# Substitutions in a nanobody designed against a Lentisphaera 4,5-dioxygenase

The target is a 4,5-dioxygenase from Lentisphaera, or possibly one domain of it.

Target sequence: MNSSPRPINNYESYHAHVYFNDSTESLAQQIYTSIDKEFNFDLGRIHLKPVGPHTQWMFQVAFTANDFETFINWLESNRQDLSILIHPLSGDNYQDHSEHAQWLGQKLELDLKIFEH

Starting nanobody, numbered sequentially rather than by an antibody scheme: QVQLVESGGGLVQAGGSLRLSCAASGAASSIVLMTWFRQAPGKEREFVAAVDEFGTVITYLPSVKGRFTISRDNAKNTVYLQMSSLKPEDTAVYYCGGKRSYRRRNPDDYDYWGQGTQVTVSS

In silico complex, binder last:
């Protein structure tokens, strides 16, 4: 099974989106709780429906370049089969969710129509 | 870095309507929760309604549910509180608050606050 290339740390600020569904919700909540405990990162709320560009359920984590390598390694060790989007905060939302989007696990489709105005 | 500015308050007769606005400027995309609070003279500040960064309503204060509607316009970085069927009990200074993270500390610990807008409902 092909895997996505390891994410590269070329920006200063990032979001991670941890994707899940109704059958993996328990794992996603465990990961959320562990991140809240082990890191001092800003967390969004857990969304139990698609929102914005996200086509599955997800939660968001904000982190910076200083934590990138540590957090990516932690995510790989804890995500099991979940897909995770890593994208920068470059000032261009469309590029951040397309050209600059990087993945742990299986790449998912995003709904980019919200960025086309 | 983020500034919140409320507007739209005023004097209105009972049964009337007002629409409050909370405009965010600066790094407003970092805000994951926007909340309206109100504070009447001599009372504690009271939660009114909250909306997330995607426009999903979190909850309403029970006494305003069905009369007030919170909404968000991300293109303008502005959150609205449409108030209808206003009662004298709704008289208060209305504040908007913004959070960068859902949790880590006290749930009432907001990162950004506006200066408030006065709503006065007369009989």
């Amino acid at each position: 099974m092909n895997s996505s290339p390891r994410p590269i740390n070329n920006y200063e600020s990032y979001h991670a989106h941890v994707y899940f569904n109704d059958s993996t919700e328990s794992l996603a909540q465990q990961i959320y709780t562990s991140i809240d405990k082990e890191f001092n990162f800003d967390l969004g709320r857990i969304h139990l429906k698609p929102v914005g560009p996200h086509t599955q359920w997800m939660f968001q984590v904000a982190f910076t370049a200083n934590d990138f390598e540590t957090f990516i390694n932690w995510l790989e060790s804890n995500r099991q089969d979940l897909s995770i989007l890593i994208h920068p905060l470059s000032g261009d939302n469309y590029q951040d969710h397309s050209e600059h989007a990087q993945w742990l696990g299986q790449k998912l489709e995003l709904d980019l129509k919200i960025f086309e105005h | 870095q983020v500034q919140l500015v409320e507007s739209g308050g005023g004097l209105v007769q009972a049964g009337g309507s007002l629409r409050l606005s909370c405009a965010a400027s600066g790094a407003a995309s970092s805000i994951v929760l926007m909340t309206w609070f109100r504070q009447a003279p001599g009372k504690e500040r009271e939660f009114v309604a909250a909306v997330d960064e995607f426009g999903t309503v979190i909850t309403y204060l029970p006494s305003v549910k069905g009369r007030f509607t919170i909404s968000r316009d991300n293109a303008k970085n502005t959150v609205y509180l449409q108030m209808s069927s206003l009662k004298p009990e709704d008289t208060a200074v209305y504040y908007c608050g913004g959070k960068r993270s859902y949790r880590r500390r006290n749930p009432d610990d907001y990162d950004y606050w506006g200066q408030g807008t006065q709503v006065t409902v007369s009989s």

All structures and outcomes here are computed, not measured, and real binding may differ.

## 1. p.Glu53Arg and p.Thr56Tyr

Relative to the reference (the best design so far, here the starting one), p.Glu53Arg with p.Thr56Tyr is predicted to make a much poorer binder. In the reference's CDR2, Glu53 grazes target His47 and Gln60, while Thr56 grazes target Arg45 and Lys49. The variant cannot be placed with confidence. Reversing a charge beside this basic patch may be costly, as may the bulky tyrosine.

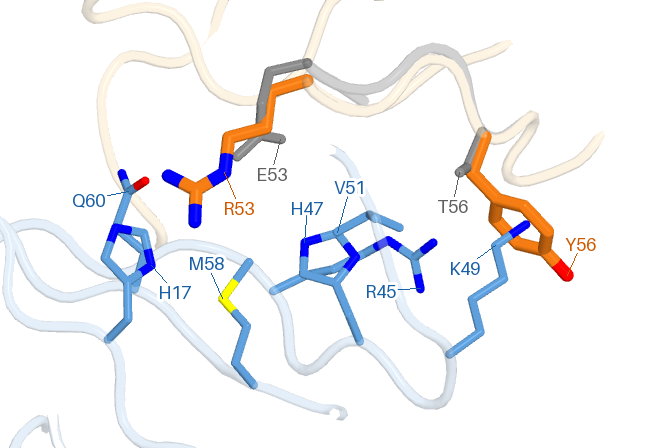
Substitutions p.Glu53Arg and p.Thr56Tyr overlaid on the reference pose, with old side chains gray, new ones orange and target residues, including Arg45, His47 and Lys49, blue. Only one of the repeated predictions is pictured each time, with dashes for its possible hydrogen bonds; the text goes by what most predictions agree on, which may be fewer bonds.

## 2. p.Ser101Thr and p.Tyr102Gly

For predicted binding, p.Ser101Thr with p.Tyr102Gly is strongly detrimental. In CDR3, Ser101 rests against target Asp42 and hydrogen-bonds to the backbone of target Leu43. Tyr102 pairs its own backbone with that of Leu43 and lies against target Gly44 and Arg45. No reliable pose emerges for the variant. Glycine removes the ring and may loosen the loop, although threonine's branch could also interfere.

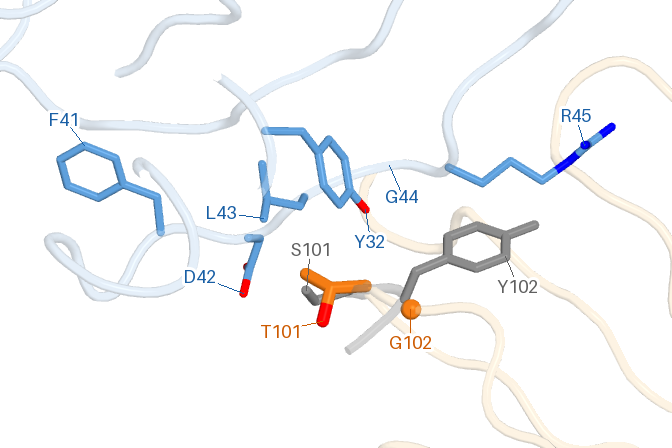
Substitutions p.Ser101Thr and p.Tyr102Gly overlaid on the reference pose near target Asp42, Leu43, Gly44 and Arg45.

## 3. p.Arg100His and p.Ser101Leu

The variant carrying p.Arg100His and p.Ser101Leu has a far lower predicted affinity than the reference. Binder Arg100 forms a salt bridge with target Asp42, which the shorter, mostly neutral histidine is unlikely to reproduce. Leucine, meanwhile, lacks Ser101's hydroxyl. Either loss could explain why the variant's pose is uncertain.

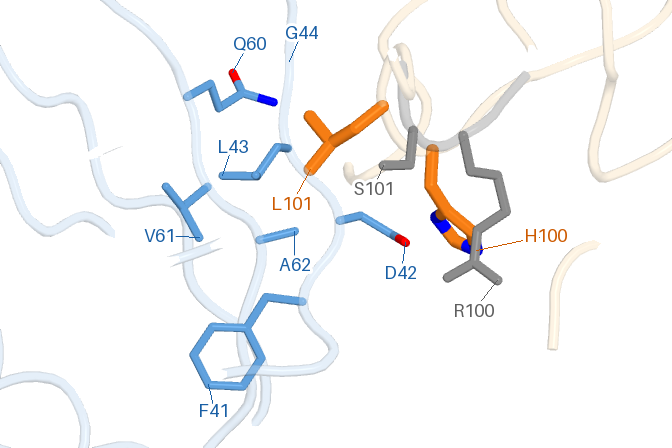
Substitutions p.Arg100His and p.Ser101Leu near target Phe41, Asp42 and Leu43.

## 4. p.Tyr102Trp

The binder with p.Tyr102Trp is a stronger predicted hit than the reference. Tryptophan keeps the backbone hydrogen bond to target Leu43 and the packing against Gly44 and Arg45. Next door, binder Arg103 gains packing against target Tyr32, Asp36 and Leu43, suggesting that the larger ring seats CDR3 more snugly. This variant becomes the reference.

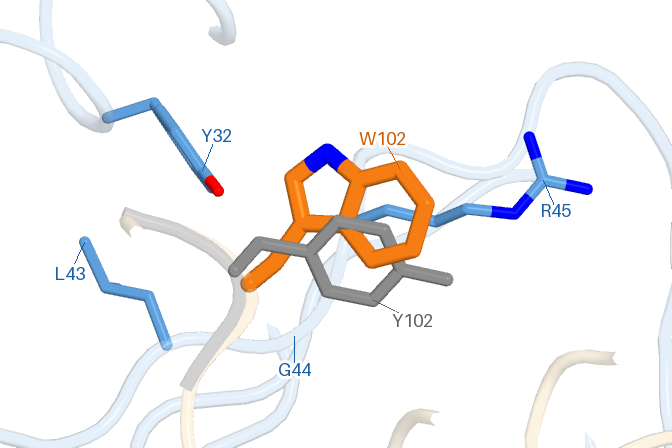
Substitution p.Tyr102Trp beside target Tyr32, Leu43, Gly44 and Arg45.

## 5. p.Phe54His and p.Ser101Ala

Relative to the reference, p.Phe54His with p.Ser101Ala is expected to make a much poorer binder. Phe54, in CDR2, nestles against target His47, Val51, Gly52 and Met58, a largely nonpolar patch that may suit histidine less well. Alanine also removes the binder's Ser101 hydroxyl near target Leu43. The variant has no dependable pose, and the two effects cannot be separated.

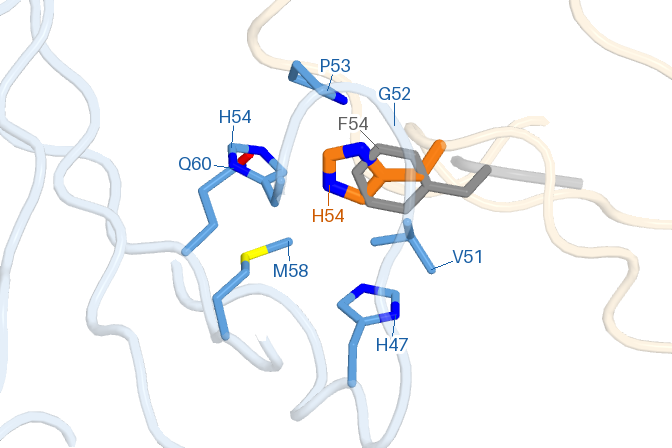
Substitution p.Phe54His among target His47, Val51, Gly52 and Met58.

## 6. p.Thr56Glu and p.Arg103Val

For modelled binding, p.Thr56Glu with p.Arg103Val is beneficial. Where Thr56 only brushed target Lys49, glutamate packs against it and forms a salt bridge. Val103 gives up arginine's salt bridge with target Asp36 but still packs against Tyr32, Asp36 and Leu43. Binder Phe54 also gains contact with target His54. The new charge pair plausibly helps, though neither substitution is tested alone. Both enter the reference.

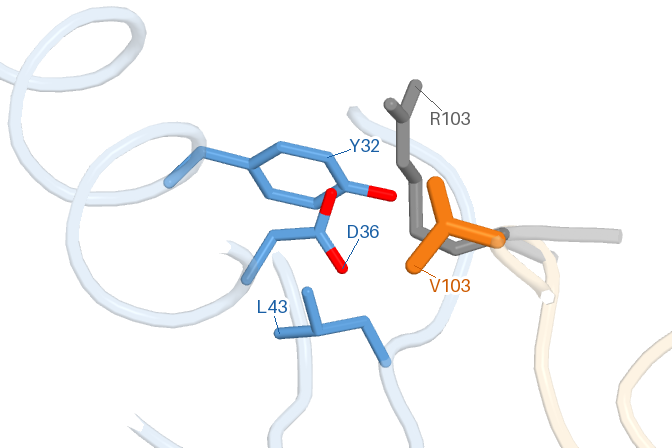
Substitution p.Arg103Val beside target Tyr32, Asp36 and Leu43.

## 7. p.Val57Gly and p.Lys99Arg

With p.Val57Gly and p.Lys99Arg, the computed affinity is higher than that of the reference. Neither original residue touches the target consistently. Arg99 makes no steady contact either, and Gly57 merely skims target Arg45. Binder Phe54 loses its packing against target His54, as does binder Val103 against target Asp36. The contacts do not explain the gain, but both substitutions are carried forward.

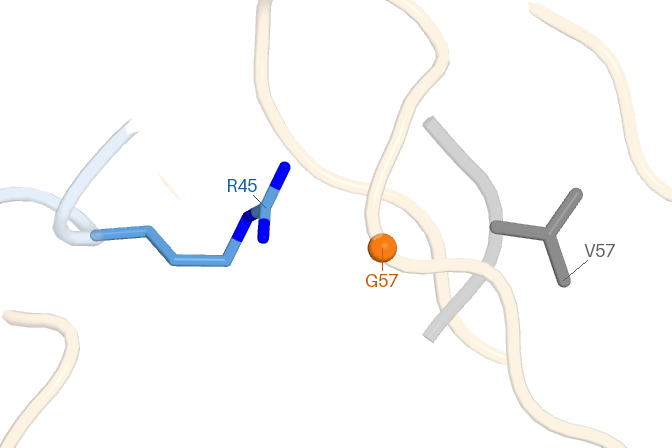
Substitution p.Val57Gly near target Arg45, with the previous binder overlaid on the new pose.

## 8. p.Arg100Lys and p.Ser101Arg

The binder with p.Arg100Lys and p.Ser101Arg is a much weaker predicted hit than the reference. Lys100 keeps its charge but only grazes target Asp42 and Leu43, losing the salt bridge. Arg101 still lies against Asp42, bridges to target Asp36 and hydrogen-bonds to the backbone of target Phe41 instead of Leu43. Binder Arg104 also loses a salt bridge to Asp42. The new bonds apparently cannot replace the original grip on this loop.

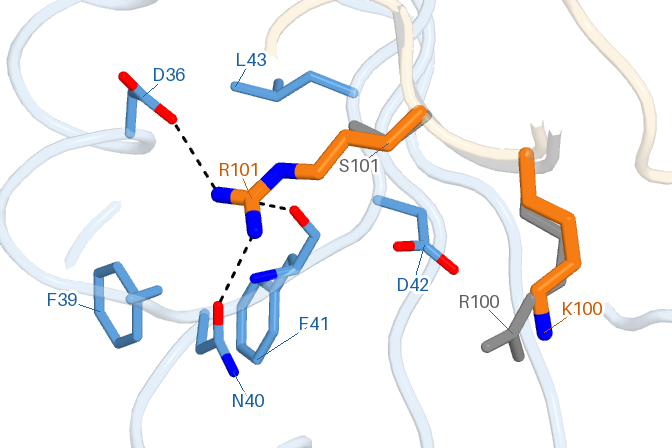
Substitutions p.Arg100Lys and p.Ser101Arg near target Asp36, Phe41, Asp42 and Leu43.

## 9. p.Phe54Ala

Relative to the reference, p.Phe54Ala is predicted to make a far poorer binder. A methyl group replaces the ring that covers target His47, Val51, Gly52 and Met58, and no trustworthy pose remains. Because the substitution stands alone, it points to the ring as an anchor of the interface.

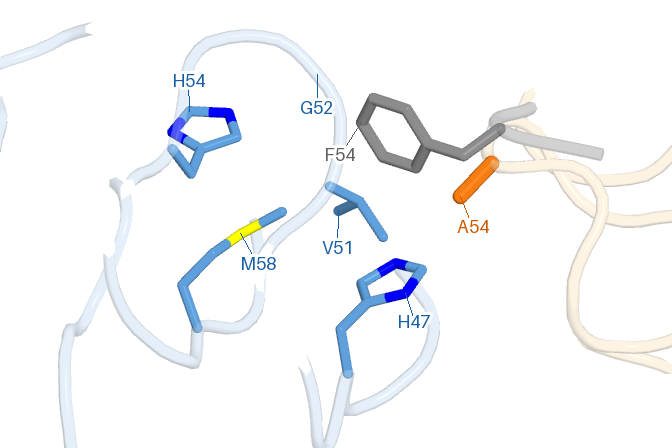
Substitution p.Phe54Ala overlaid on the reference pose near target His47, Val51, Gly52 and Met58.

## 10. p.Glu53Leu

For predicted binding, p.Glu53Leu is strongly detrimental. Binder Glu53 makes only glancing contact with target His47 and Gln60, yet the variant has no well-defined pose. Such light contacts hardly explain the loss. Since arginine also fares badly here, albeit in a pair, the negative charge may matter near the target's basic residues.

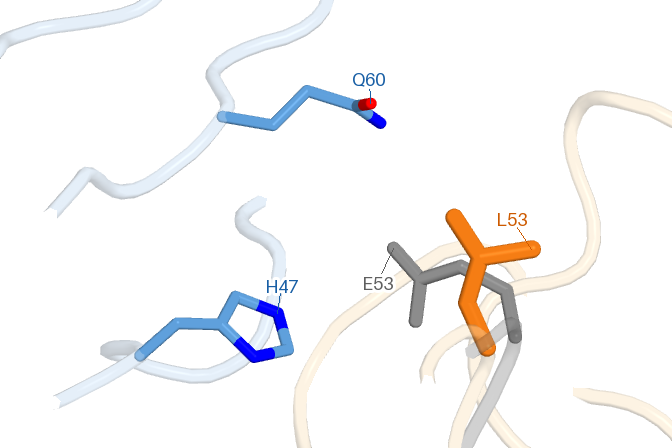
Substitution p.Glu53Leu overlaid on the reference pose near target His47 and Gln60.

## 11. p.Asp52Pro and p.Phe54Leu

The variant with p.Asp52Pro and p.Phe54Leu has a much lower expected affinity than the reference. Proline removes binder Asp52's salt bridge with target Arg45 and may distort CDR2. Leucine is hydrophobic but lacks the flat face that Phe54 presents to the target patch around Met58. The variant's placement is unresolved, and either substitution could be responsible.

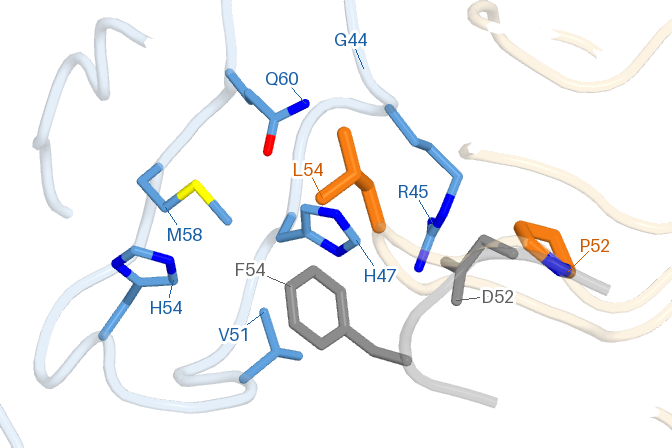
Substitutions p.Asp52Pro and p.Phe54Leu overlaid on the reference pose near target Arg45, His47, Val51 and Met58.

## 12. p.Phe54Val

The binder with p.Phe54Val is a far weaker predicted hit than the reference. Valine retains packing against target Val51 but not His47, Gly52 or Met58. Binder Asp52 gains packing against target Arg45, and binder Glu53 a hydrogen bond to target His47, without making up the loss. Hydrophobicity alone seems insufficient, and the patch appears to need a broad ring.

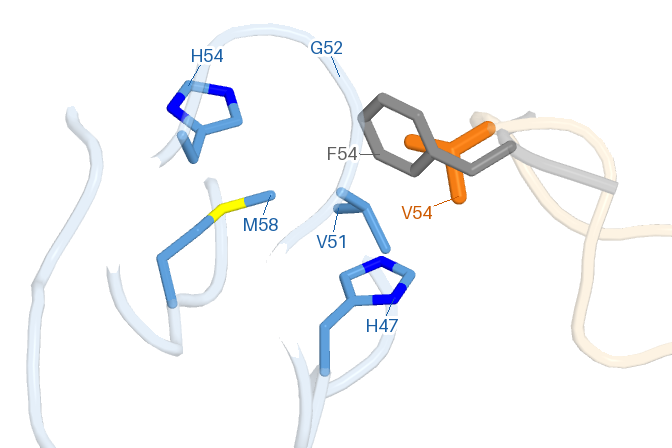
Substitution p.Phe54Val among target His47, Val51, Gly52 and Met58.

## 13. p.Ser29Asn and p.Gly57Asp

Relative to the reference, p.Ser29Asn with p.Gly57Asp is modelled as a much poorer binder. In CDR1, Ser29 brushes target His15, and asparagine adds only faint contact with target Leu89 and Asn93. Asp57 packs against target Arg45 and forms a salt bridge, where glycine only skimmed it. However, binder Arg104 loses its bridge to target Asp42. An attractive local charge pair may thus come at a cost elsewhere, although neither substitution can be singled out.

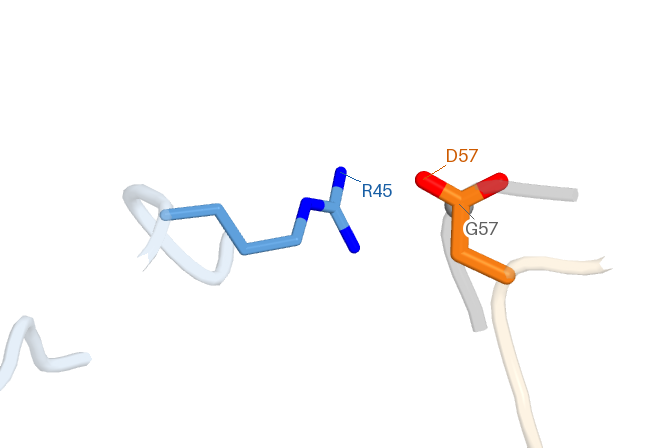
Substitution p.Gly57Asp beside target Arg45.

## 14. p.Asp52Thr

For computed binding, p.Asp52Thr is strongly detrimental. Neutral threonine makes only slight contact with target Arg45, the salt bridge disappears and the pose shifts. Binder Phe54 leaves target His47 and Met58, gaining Pro53 and His54. Binder Val32 loses target Gly44, while binder Ala27 meets target Leu89. The bridge from Asp52 therefore appears to hold the whole binder in register.

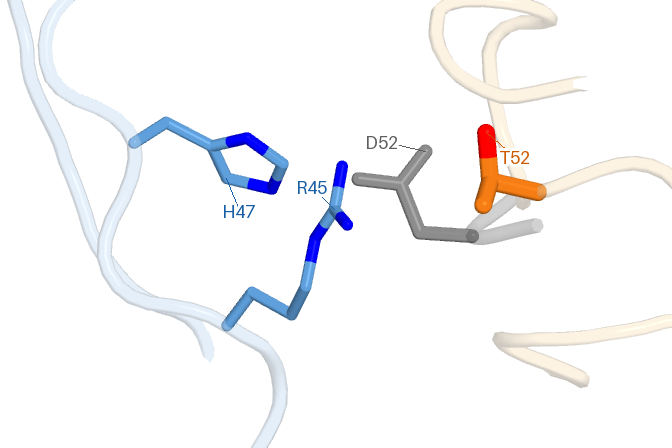
Substitution p.Asp52Thr near target Arg45 and His47.

## 15. p.Asp52Tyr and p.Ser101Asp

With p.Asp52Tyr and p.Ser101Asp, the predicted affinity is far below that of the reference. Tyrosine cannot form a salt bridge with target Arg45, and aspartate replaces a neutral serine right beside the negatively charged target Asp42. Lost attraction and added repulsion could each account for the lack of a credible pose.

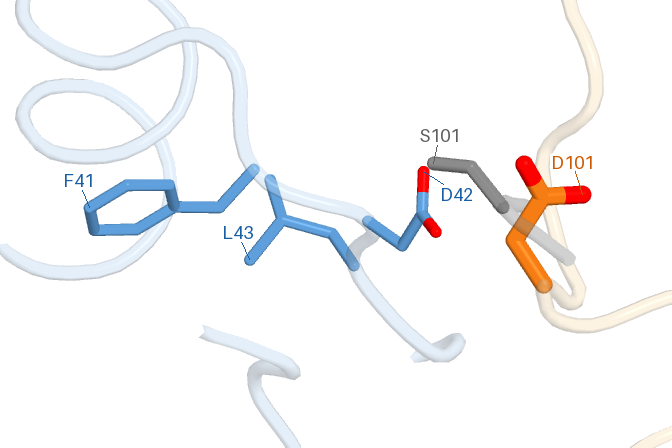
Substitution p.Ser101Asp beside target Phe41, Asp42 and Leu43.

## 16. p.Arg100Tyr and p.Ser101Thr

The binder with p.Arg100Tyr and p.Ser101Thr is a much weaker predicted hit than the reference. Tyrosine removes a positive charge paired with target Asp42. Threonine keeps a hydroxyl but adds a methyl group where serine fits against target Asp42 and Leu43. The variant cannot be positioned reliably, so whether threonine alone is tolerated remains unknown.

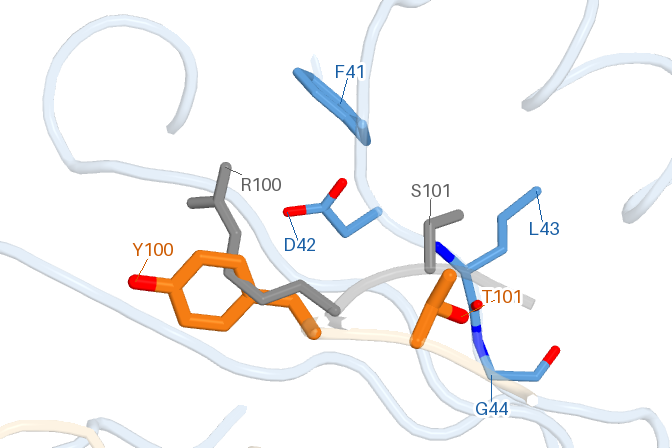
Substitutions p.Arg100Tyr and p.Ser101Thr overlaid on the reference pose near target Asp42 and Leu43.

## 17. p.Ser101Lys and p.Val103Ala

Relative to the reference, p.Ser101Lys with p.Val103Ala is expected to make a far poorer binder. Lysine could in principle complement target Asp42, but it is probably too long to mimic serine's hydrogen bond to the target Leu43 backbone. Alanine trims the side chain that Val103 sets against Leu43. No convincing pose is found.

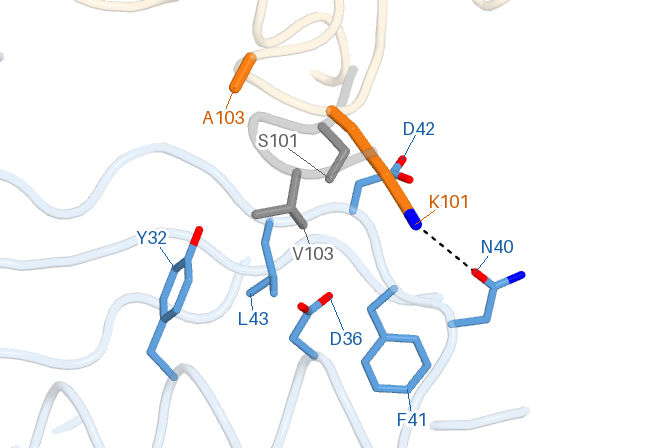
Substitutions p.Ser101Lys and p.Val103Ala near target Asp36, Asp42 and Leu43.

## What the predictions favor

The best design is variant 7, which carries p.Thr56Glu, p.Val57Gly, p.Lys99Arg, p.Tyr102Trp and p.Arg103Val. It is predicted to bind far better than the starting nanobody, with moderate confidence in the modelled interface.

Final sequence: QVQLVESGGGLVQAGGSLRLSCAASGAASSIVLMTWFRQAPGKEREFVAAVDEFGEGITYLPSVKGRFTISRDNAKNTVYLQMSSLKPEDTAVYYCGGRRSWVRRNPDDYDYWGQGTQVTVSS

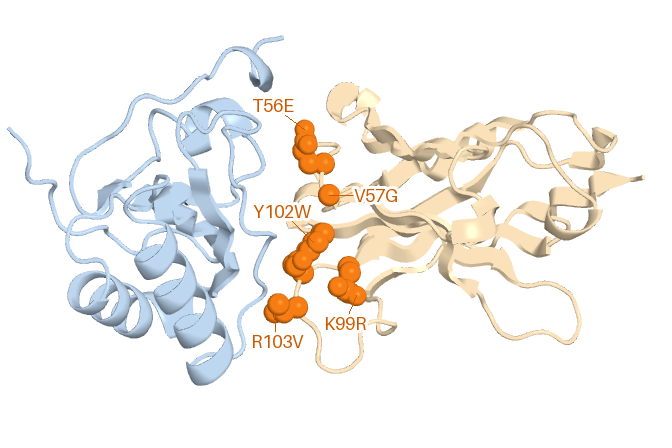
The final complex, with the target pale blue, the binder pale orange and the side chains that differ from the start as orange spheres.

In CDR2, the predictions favor acidic residues around a nonpolar aromatic ring. Binder Asp52 pairs with target Arg45, and binder Glu56 with target Lys49. Binder Glu53 is worth keeping despite its light contacts, while Phe54 covers target His47, Val51, Gly52 and Met58.

In CDR3, they favor a close fit along the target loop from Asp42 to Arg45. Binder Arg100 and Arg104 pair with target Asp42, and the small, polar Ser101 bonds to the target Leu43 backbone. Tryptophan is preferred to tyrosine at binder position 102, against target Gly44 and Arg45, and Val103 suffices against target Leu43. From CDR1, Val32 also rests on target Gly44.

The predictions argue against shrinking binder Phe54, removing the charge of Asp52 or Glu53, or adding salt bridges at the expense of those to target Asp42. Every variant that replaces binder Arg100 or Ser101 also fares much worse, though always alongside another substitution, so both are best left in place.